User: The target is large ribosomal subunit protein uL22c from Glaucocystis: MIKKPVVKDNVVEVKATLRYLRTSPYKVQRILDQIRGRSYAEALMILMMLPYRASRLVLKLLLSAIANAKNRLNLNDPTQLIVNKTYVDQAPDFKRFRARARGRGYPIQKPSCHITIILECTK
The starting nanobody, numbered sequentially, is: QVQLQESGGGLVQAGGSLRLTCALSERNSNIELMGWFRQPPGKEREFVASLIGSVDVIHYTDSVKGRFTISRDNAENTLYLQMNSLKTEDTAVYYCAAAGFDEDEDDDLELYWGQGTQVTVSS

Computed backbone of the complex, before any changes:
Amino acid sequence: MIKKPVVKDNVVEVKATLRYLRTSPYKVQRILDQIRGRSYAEALMILMMLPYRASRLVLKLLLSAIANAKNRLNLNDPTQLIVNKTYVDQAPDFKRFRARARGRGYPIQKPSCHITIILECTK
Amino acid sequence: QVQLQESGGGLVQAGGSLRLTCALSERNSNIELMGWFRQPPGKEREFVASLIGSVDVIHYTDSVKGRFTISRDNAENTLYLQMNSLKTEDTAVYYCAAAGFDEDEDDDLELYWGQGTQVTVSS
């Protein structure tokens, strides 16, 4: 059996969250899966190259997380930031009215979510 | 709507310098992230440099660090890439990219790409 040694605890985490995003948790989860475990620079590159609207929302969140990391940790060089954890939570659906036949709208419910990115930096 | 126009590419001898310019068409755009990418012959597009304006975070890929400088002029809505000590492996089509908020819609981050400018470094 492999014994797990002492877990390294020099890691500092910085988090950012966007709440009540008007998109489905499923779409966001697929984007987050592509950036988990990557450096912030790799994550930026991936998100900028993907054509999806949901990738733009994740990019916005990543930029917020980098800003939080720089401000809280006073980093001179953020190149060591890694996208450590990502998760999405369902949020209550929001109601929208869509115009349909004969000028009447009807209510629809659109999915929404909260998304979180946690960056880590090794001191 | 933001449009990006690269210029300043061309043919240069190894060891020389070149300055790329990226003009953004809209002066009221809230551009938060800007960057340069390149596509070498026969290779995929790769990251060169990025600038996160809100916190002045700059990142360079390792192969250009110390030789290239990204900067911007907010008054002119212009992004620059100063390329010094050019090498033949810097030969590529260089693309400007920017991400900013659409003022009207959900504060979504919009991503814009230029069409590219050719840089050729001869030995």
């Amino acid at each position: 059996m492999i014994k797990k040694p002492v877990v390294k605890d020099n890691v500092v985490e910085v988090k950012a969250t966007l709440r009540y995003l008007r998109t489905s948790p499923y779409k966001v989860q697929r984007i987050l899966d592509q950036i988990r475990g990557r450096s912030y620079a790799e994550a930026l590159m991936i998100l900028m190259m993907l054509p999806y609207r949901a990738s733009r929302l994740v990019l916005k969140l990543l930029l917020s997380a980098i800003a939080n990391a720089k401000n809280r940790l006073n980093l001179n060089d953020p190149t060591q930031l890694i996208v450590n954890k990502t998760y999405v939570d369902q949020a209550p659906d929001f109601k929208r009215f869509r115009a349909r036949a004969r000028g009447r709208g009807y209510p629809i419910q659109k999915p929404s979510c909260h998304i979180t990115i946690i960056l880590e930096c090794t001191k | 709507q933001v449009q990006l126009q690269e210029s300043g590419g061309g043919l240069v001898q190894a060891g020389g310098s070149l300055r790329l310019t990226c003009a953004l068409s809209e002066r009221n755009s809230n551009i938060e992230l800007m960057g340069w990418f390149r596509q070498p012959p026969g290779k995929e597009r790769e990251f060169v440099a990025s600038l996160i304006g809100s916190v002045d975070v700059i990142h360079y890929t390792d192969s250009v660090k110390g030789r290239f400088t990204i900067s911007r002029d907010n008054a002119e809505n212009t992004l620059y890439l100063q390329m010094n000590s050019l090498k033949t492996e810097d030969t590529a089509v260089y693309y400007c990219a920017a991400a900013g908020f659409d003022e009207d819609e959900d504060d979504d981050l919009e991503l814009y790409w230029g069409q590219g400018t050719q840089v050729t470094v001869s030995s």
Where does it sit?

Advisor: On a mostly helical face, where the target's Met45, Met48, Leu59 and Leu63 form a hydrophobic patch beside positively charged Arg53, Arg56 and Lys60. All structures and outcomes here are model predictions, so experiments could disagree. Mutated residues are always the binder's, and their contact partners are the target's.

User: For the first trial, would Leu33 to Ile, Ile52 to Glu, Asp56 to Ser and Leu111 to Ala help or hurt?

Advisor: They're predicted to hurt badly, leaving no reliable placement. Originally, Leu33 meets Met48, Leu59 and Leu63, Ile52 meets Leu63 and Ile66, and Leu111 meets Met48 and Arg56. Adding charge and trimming side chains plausibly spoils this greasy fit.

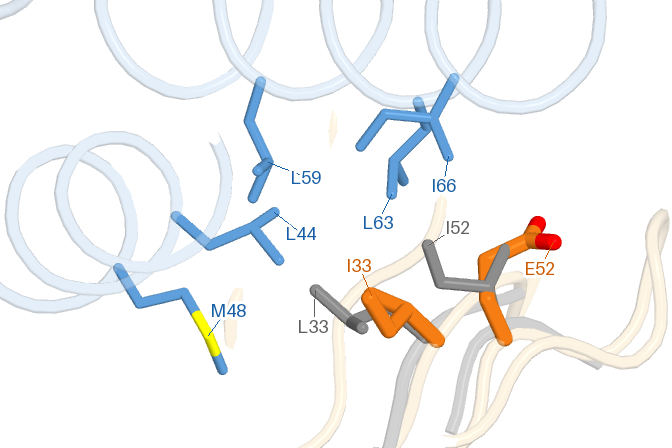
Leu33 to Ile and Ile52 to Glu, overlaid on the earlier pose near Met48 and Leu63, with old side chains gray, new ones orange and target residues blue. These views use one predicted model apiece and draw its polar contacts as dashes; some don't hold up in repeat predictions, and the text doesn't count them.

User: Is binding lost with Leu33 to Glu and Leu109 to Phe?

Advisor: Yes, predicted binding falls sharply, again without a trustworthy pose. Leu109 originally lies against Arg56, Leu59 and Lys60. Burying a charge in Leu33's hydrophobic surroundings is the likelier problem, though neither mutation is tested alone.

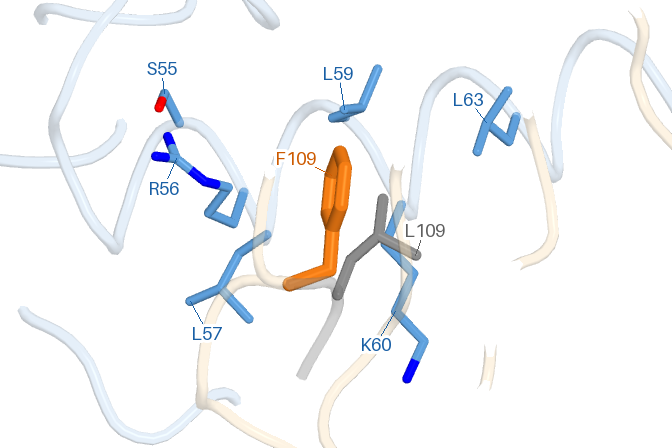
Leu109 to Phe, overlaid on the earlier pose near Arg56, Leu59 and Lys60.

User: Before I order Asp107 to His and Asp108 to Ala, do they hurt?

Advisor: No, they help in the prediction, and this becomes the parent sequence. Position 107 trades a backbone hydrogen bond to Lys60 for contact with Leu18 and Leu21, while 108 trades its Arg53 salt bridge for Leu57. New nonpolar contact apparently outweighs those losses.

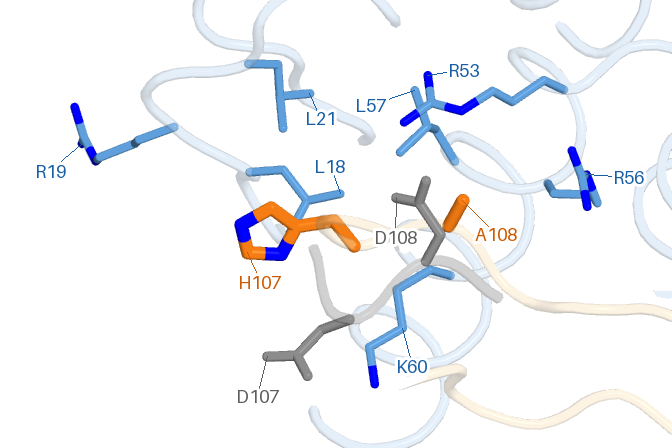
Asp107 to His and Asp108 to Ala, with Leu18, Leu21, Arg53 and Leu57.

User: What's the effect of Phe101 to Asp, Asp102 to Ser, Glu105 to Asp and Leu111 to Val?

Advisor: Positive, as modelled, so all are carried forward. Phe101 has no lasting partner in the parent, whereas Asp101 forms a salt bridge with Lys60, a plausible source of the gain. Asp105 preserves the Arg53 bridge, Val111 keeps Arg56 but releases Met48, and 102 stays uninvolved.

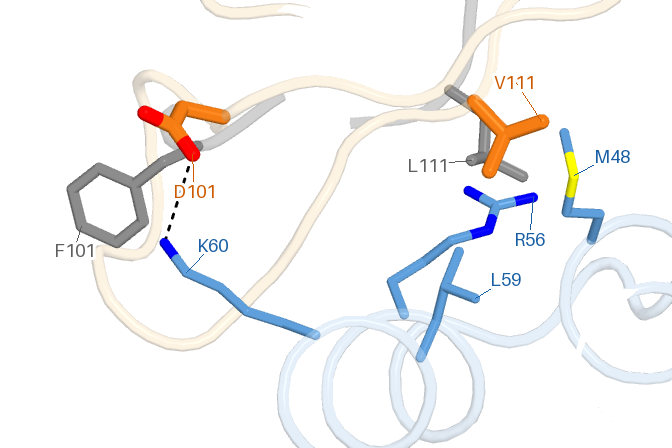
Leu111 to Val and Phe101 to Asp, with Met48, Arg56 and Lys60.

User: Would Asp105 to His and Leu109 to Tyr help or hurt?

Advisor: Neither, by prediction, so the parent stays. His105 loses the Arg53 salt bridge. Tyr109 keeps leucine's contacts, including a backbone-to-backbone hydrogen bond with Arg56, and adds Leu63. The effects may cancel, or both may be small.

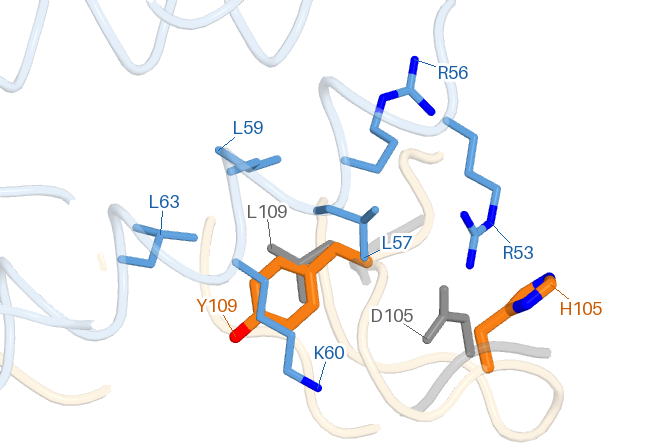
Leu109 to Tyr and Asp105 to His, with Arg53, Arg56 and Leu63.

User: Is binding lost with Ala97 to Leu, Asp106 to Glu, Ala108 to Tyr and Leu109 to Gly?

Advisor: Yes, the computed decline is large. Gly109 gives up Leu59, Lys60 and the Arg56 hydrogen bond, and position 106 loses its backbone bond to Lys60. Tyr108 reaches Leu18 and Leu21, but that apparently cannot replace the loop's lost grip.

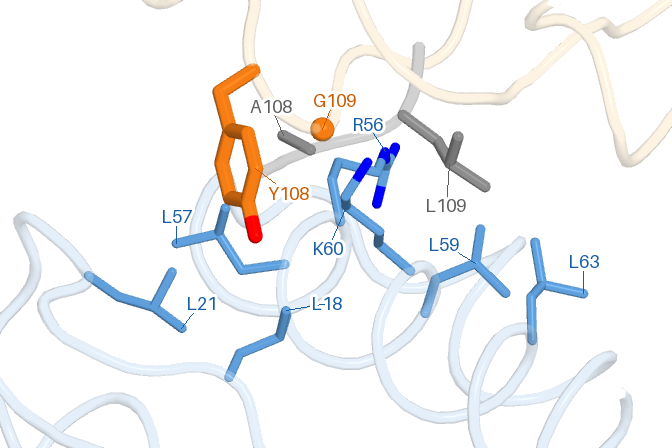
Ala108 to Tyr and Leu109 to Gly, with Leu18, Leu21, Arg56 and Leu59.

User: Before ordering His59 to Tyr, Ala97 to Asp, Asp104 to Ala and His107 to Ser, should I expect harm?

Advisor: Yes, predicted binding suffers. Tyr59 adds Tyr40 and Thr79 to its Ala41 contact, but Ser107 only grazes Leu18 and Leu21, where histidine rests. Asp97 also presses a charge against Met48, which is probably costly.

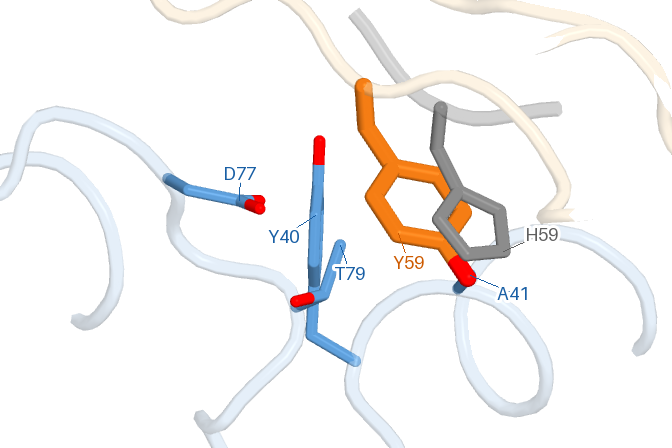
His59 to Tyr, with Tyr40, Ala41 and Thr79.

User: What's the effect of Leu33 to Met, His107 to Pro, Leu109 to Ser and Val111 to Thr?

Advisor: Strongly negative in the model, with no dependable pose. The parent's Leu33 meets Leu44 and Met48, while Leu109 and Val111 lie along Arg56. Small polar replacements at those last positions likely remove useful packing.

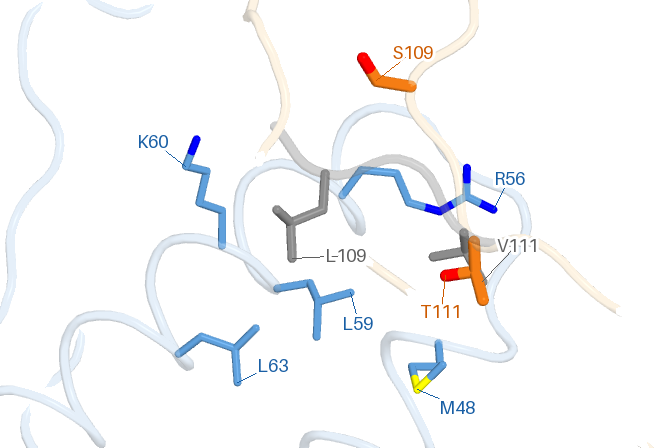
Leu109 to Ser and Val111 to Thr, overlaid on the earlier pose near Arg56 and Leu59.

User: Would Glu32 to Gln, Val57 to Leu, Asp106 to Pro and Glu110 to Asp help or hurt?

Advisor: They're expected to help, giving a new parent sequence. The contacts hardly explain why: Leu57 retains Tyr40, Lys70 and Pro78, Pro106 retains the backbone bond to Lys60, and the others remain peripheral. Leucine may fit more snugly, or proline may stiffen the loop.

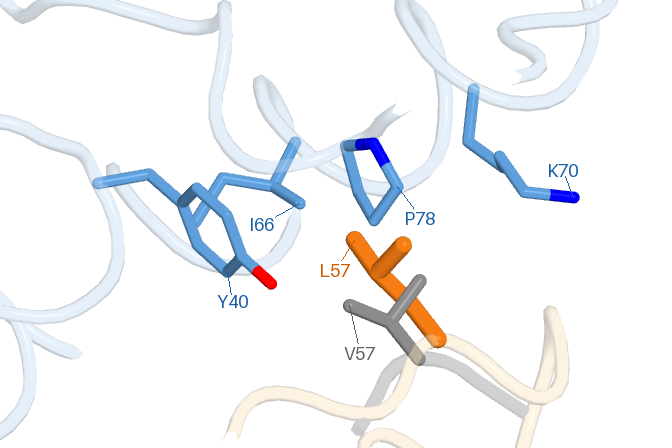
Val57 to Leu, with Tyr40, Lys70 and Pro78.

User: Is binding lost with Ser54 to Met, Asp101 to Ile, Leu109 to Gly and Val111 to Lys?

Advisor: Yes, predicted binding drops steeply. Ile101 swaps the Lys60 salt bridge for nonpolar contact, and Gly109 again loses its hold. Lys111 gains hydrogen bonds to Ser55 and the backbone around Met48, seemingly too little to compensate.

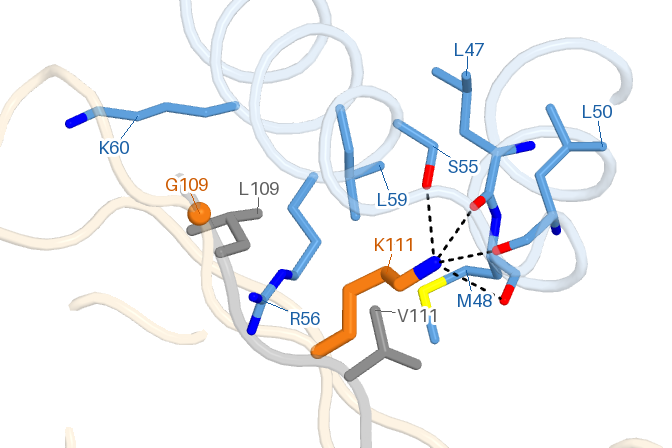
Val111 to Lys and Leu109 to Gly, with Met48, Ser55, Arg56 and Leu59.

User: Before I order Ile52 to Val, Leu57 to Thr, His107 to Lys and Val111 to Asp, do they hurt?

Advisor: Yes, the prediction worsens. Ile52 nestles among Tyr40, Leu44, Leu63 and Ile66, a cluster valine scarcely reaches, and Thr57 trades leucine's partners for Thr79. Lys107 hydrogen-bonds to the Arg19 and Tyr20 backbone, and Asp111 pairs with Arg56, but the lost packing seems to matter more.

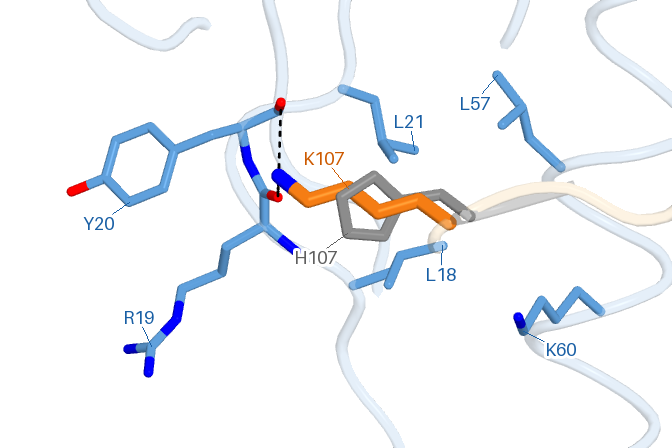
His107 to Lys, with Leu18, Arg19, Tyr20 and Leu21.

User: What's the effect of Ile52 to Thr, Leu57 to Pro, Ala98 to Ser and Leu109 to Phe?

Advisor: Negative, as computed. Thr52 merely brushes Leu63, and Pro57 keeps only Pro78. Phe109 preserves leucine's contacts and adds Leu63, so suspicion falls on the shrunken CDR2 side chains.

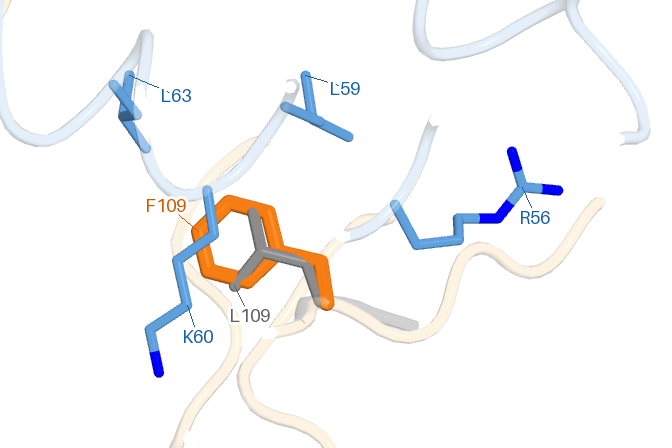
Leu109 to Phe, with Arg56, Leu59, Lys60 and Leu63.

User: Would Leu57 to Ser, Ala99 to Pro, Asp101 to Met and Leu109 to Phe help or hurt?

Advisor: Hurt, the model says. Ser57 exchanges its packing for a hydrogen bond to Tyr40, and Met101 cannot form the Lys60 salt bridge. Pro99 gains Met48 and Phe109 gains Leu63, apparently without covering those losses.

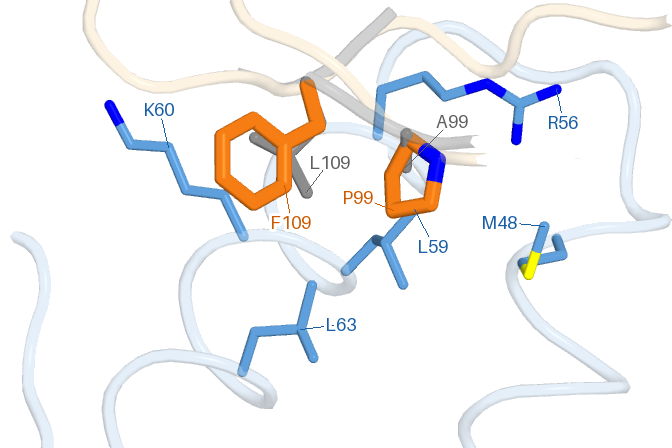
Leu109 to Phe and Ala99 to Pro, with Met48, Leu59 and Leu63.

User: Is binding lost with Ile52 to Gly, Val55 to Arg, Ala97 to Tyr and Asp101 to Gln?

Advisor: Yes, it's predicted to decline. Gly52 abandons the hydrophobic cluster, Arg55 trades packing against Ala67 and Lys70 for a backbone bond to Lys70, and Gln101 reduces the Lys60 salt bridge to a hydrogen bond. Tyr97's contact with Leu44 and Met48 doesn't rescue the combination.

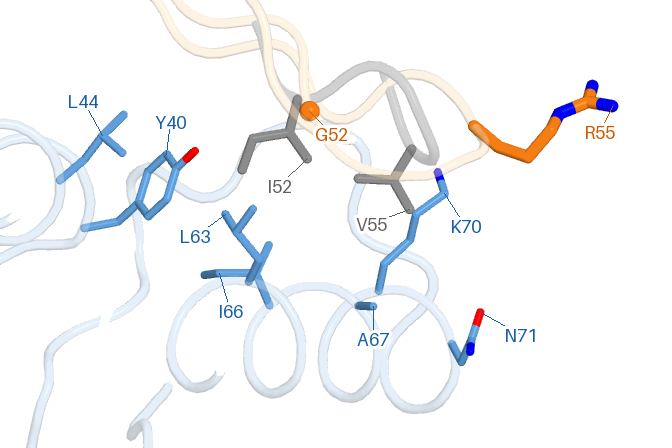
Val55 to Arg and Ile52 to Gly, with Leu63, Ile66, Ala67 and Lys70.

User: Before ordering Asn28 to Ser, Val55 to Ile, Ile58 to Lys and His107 to Asp, should I expect harm?

Advisor: No, they're essentially neutral in the prediction, and the parent stays. Ile55 keeps Ala67 and Lys70, while 28 and 58 contribute little contact. Asp107 still meets Leu21, suggesting histidine itself isn't essential.

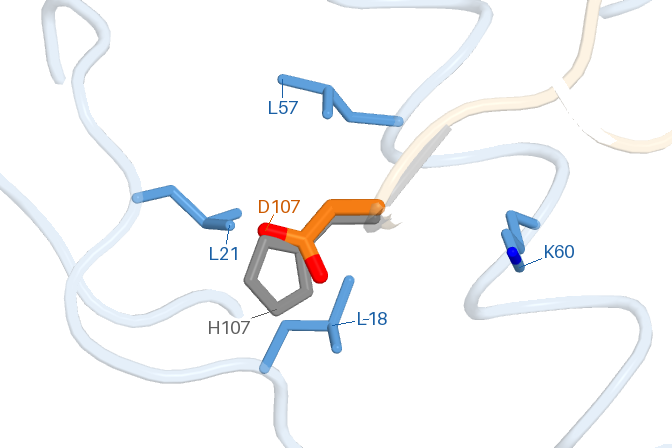
His107 to Asp, with Leu18 and Leu21.

User: What's the effect of Leu33 to Phe, Ile58 to Phe, Leu109 to Phe and Val111 to Tyr?

Advisor: Negative, as modelled. Phe33 loses Leu63, yet Phe109 picks it up, and Tyr111 adds Met48, Leu59 and a hydrogen bond to Leu50's backbone. The contacts don't explain the decline, though so many rings may crowd the interface.

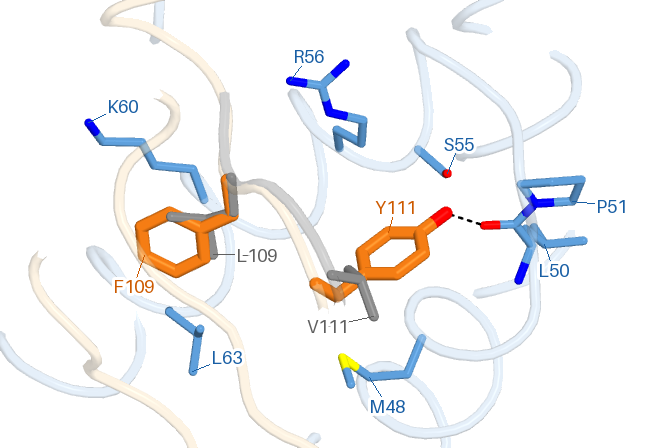
Leu109 to Phe and Val111 to Tyr, with Met48, Leu50, Arg56 and Leu63.

User: Would Ile58 to Lys and Gly100 to Ala help or hurt?

Advisor: Neither, by prediction, so they aren't kept. Position 58 loses only a glancing touch with Tyr40, and 100 has no lasting partner either way.

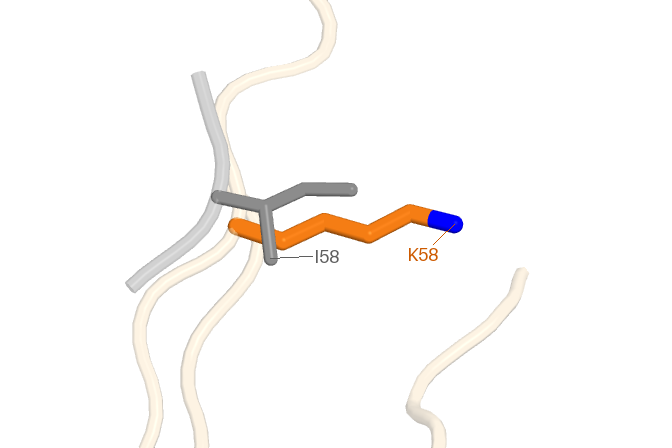
Ile58 to Lys, with no target residue close enough to draw.

User: Is binding lost with Val55 to Ile and His107 to Asn?

Advisor: No, predicted binding is preserved, and the parent stays. Ile55 keeps Ala67 and Lys70, adding a backbone bond to the latter, while Asn107 meets Leu18 as well as Leu21. Both positions seem to allow some variety.

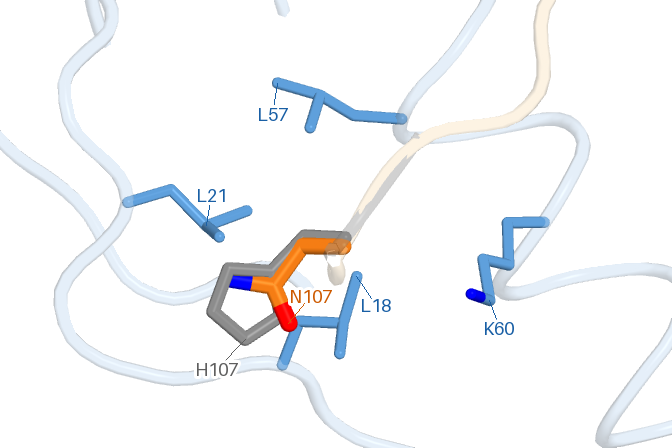
His107 to Asn, with Leu18 and Leu21.

User: Which design is best overall?

Advisor: The parent sequence from the ninth trial, which also carries the third and fourth trials' mutations. It is predicted to bind far better than the start, with moderate confidence in its interface: QVQLQESGGGLVQAGGSLRLTCALSERNSNIQLMGWFRQPPGKEREFVASLIGSVDLIHYTDSVKGRFTISRDNAENTLYLQMNSLKTEDTAVYYCAAAGDSEDDPHALDVYWGQGTQVTVSS

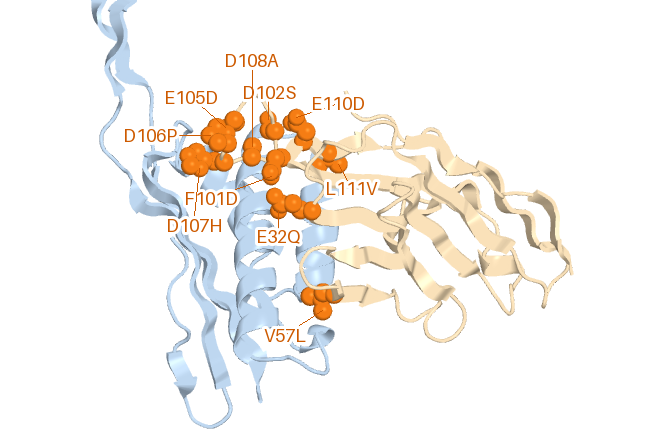
The final complex, with the target pale blue, the binder pale orange and side chains that differ from the start as orange spheres.

User: What does this target want from a binder?

Advisor: The predictions favor a hydrophobic center with acidic edges, though grouped mutations leave individual credit uncertain. The binder's Leu33, Ile52 and Leu57 supply aliphatic side chains for the surface around the target's Tyr40, Leu44, Met48 and Leu63, with valine or isoleucine at 55. The binder's framework residues Phe37, Arg45, Phe47 and Trp113 cover the target's methionines.

In CDR3, the predictions favor a large side chain at 109, leucine or tyrosine, against the target's Leu59 and Lys60. Asp101 pairs with the target's Lys60, and the seemingly more dispensable Asp105 with Arg53. Compact Ala108 and Val111 sit against the target's Arg56, while binder positions 58 and 107 tolerate several substitutions.

They disfavor shrinking binder positions 52, 57 or 109, putting charge into the hydrophobic patch, and giving up Asp101. Extra hydrogen bonds or aromatic bulk elsewhere don't appear to repay those losses.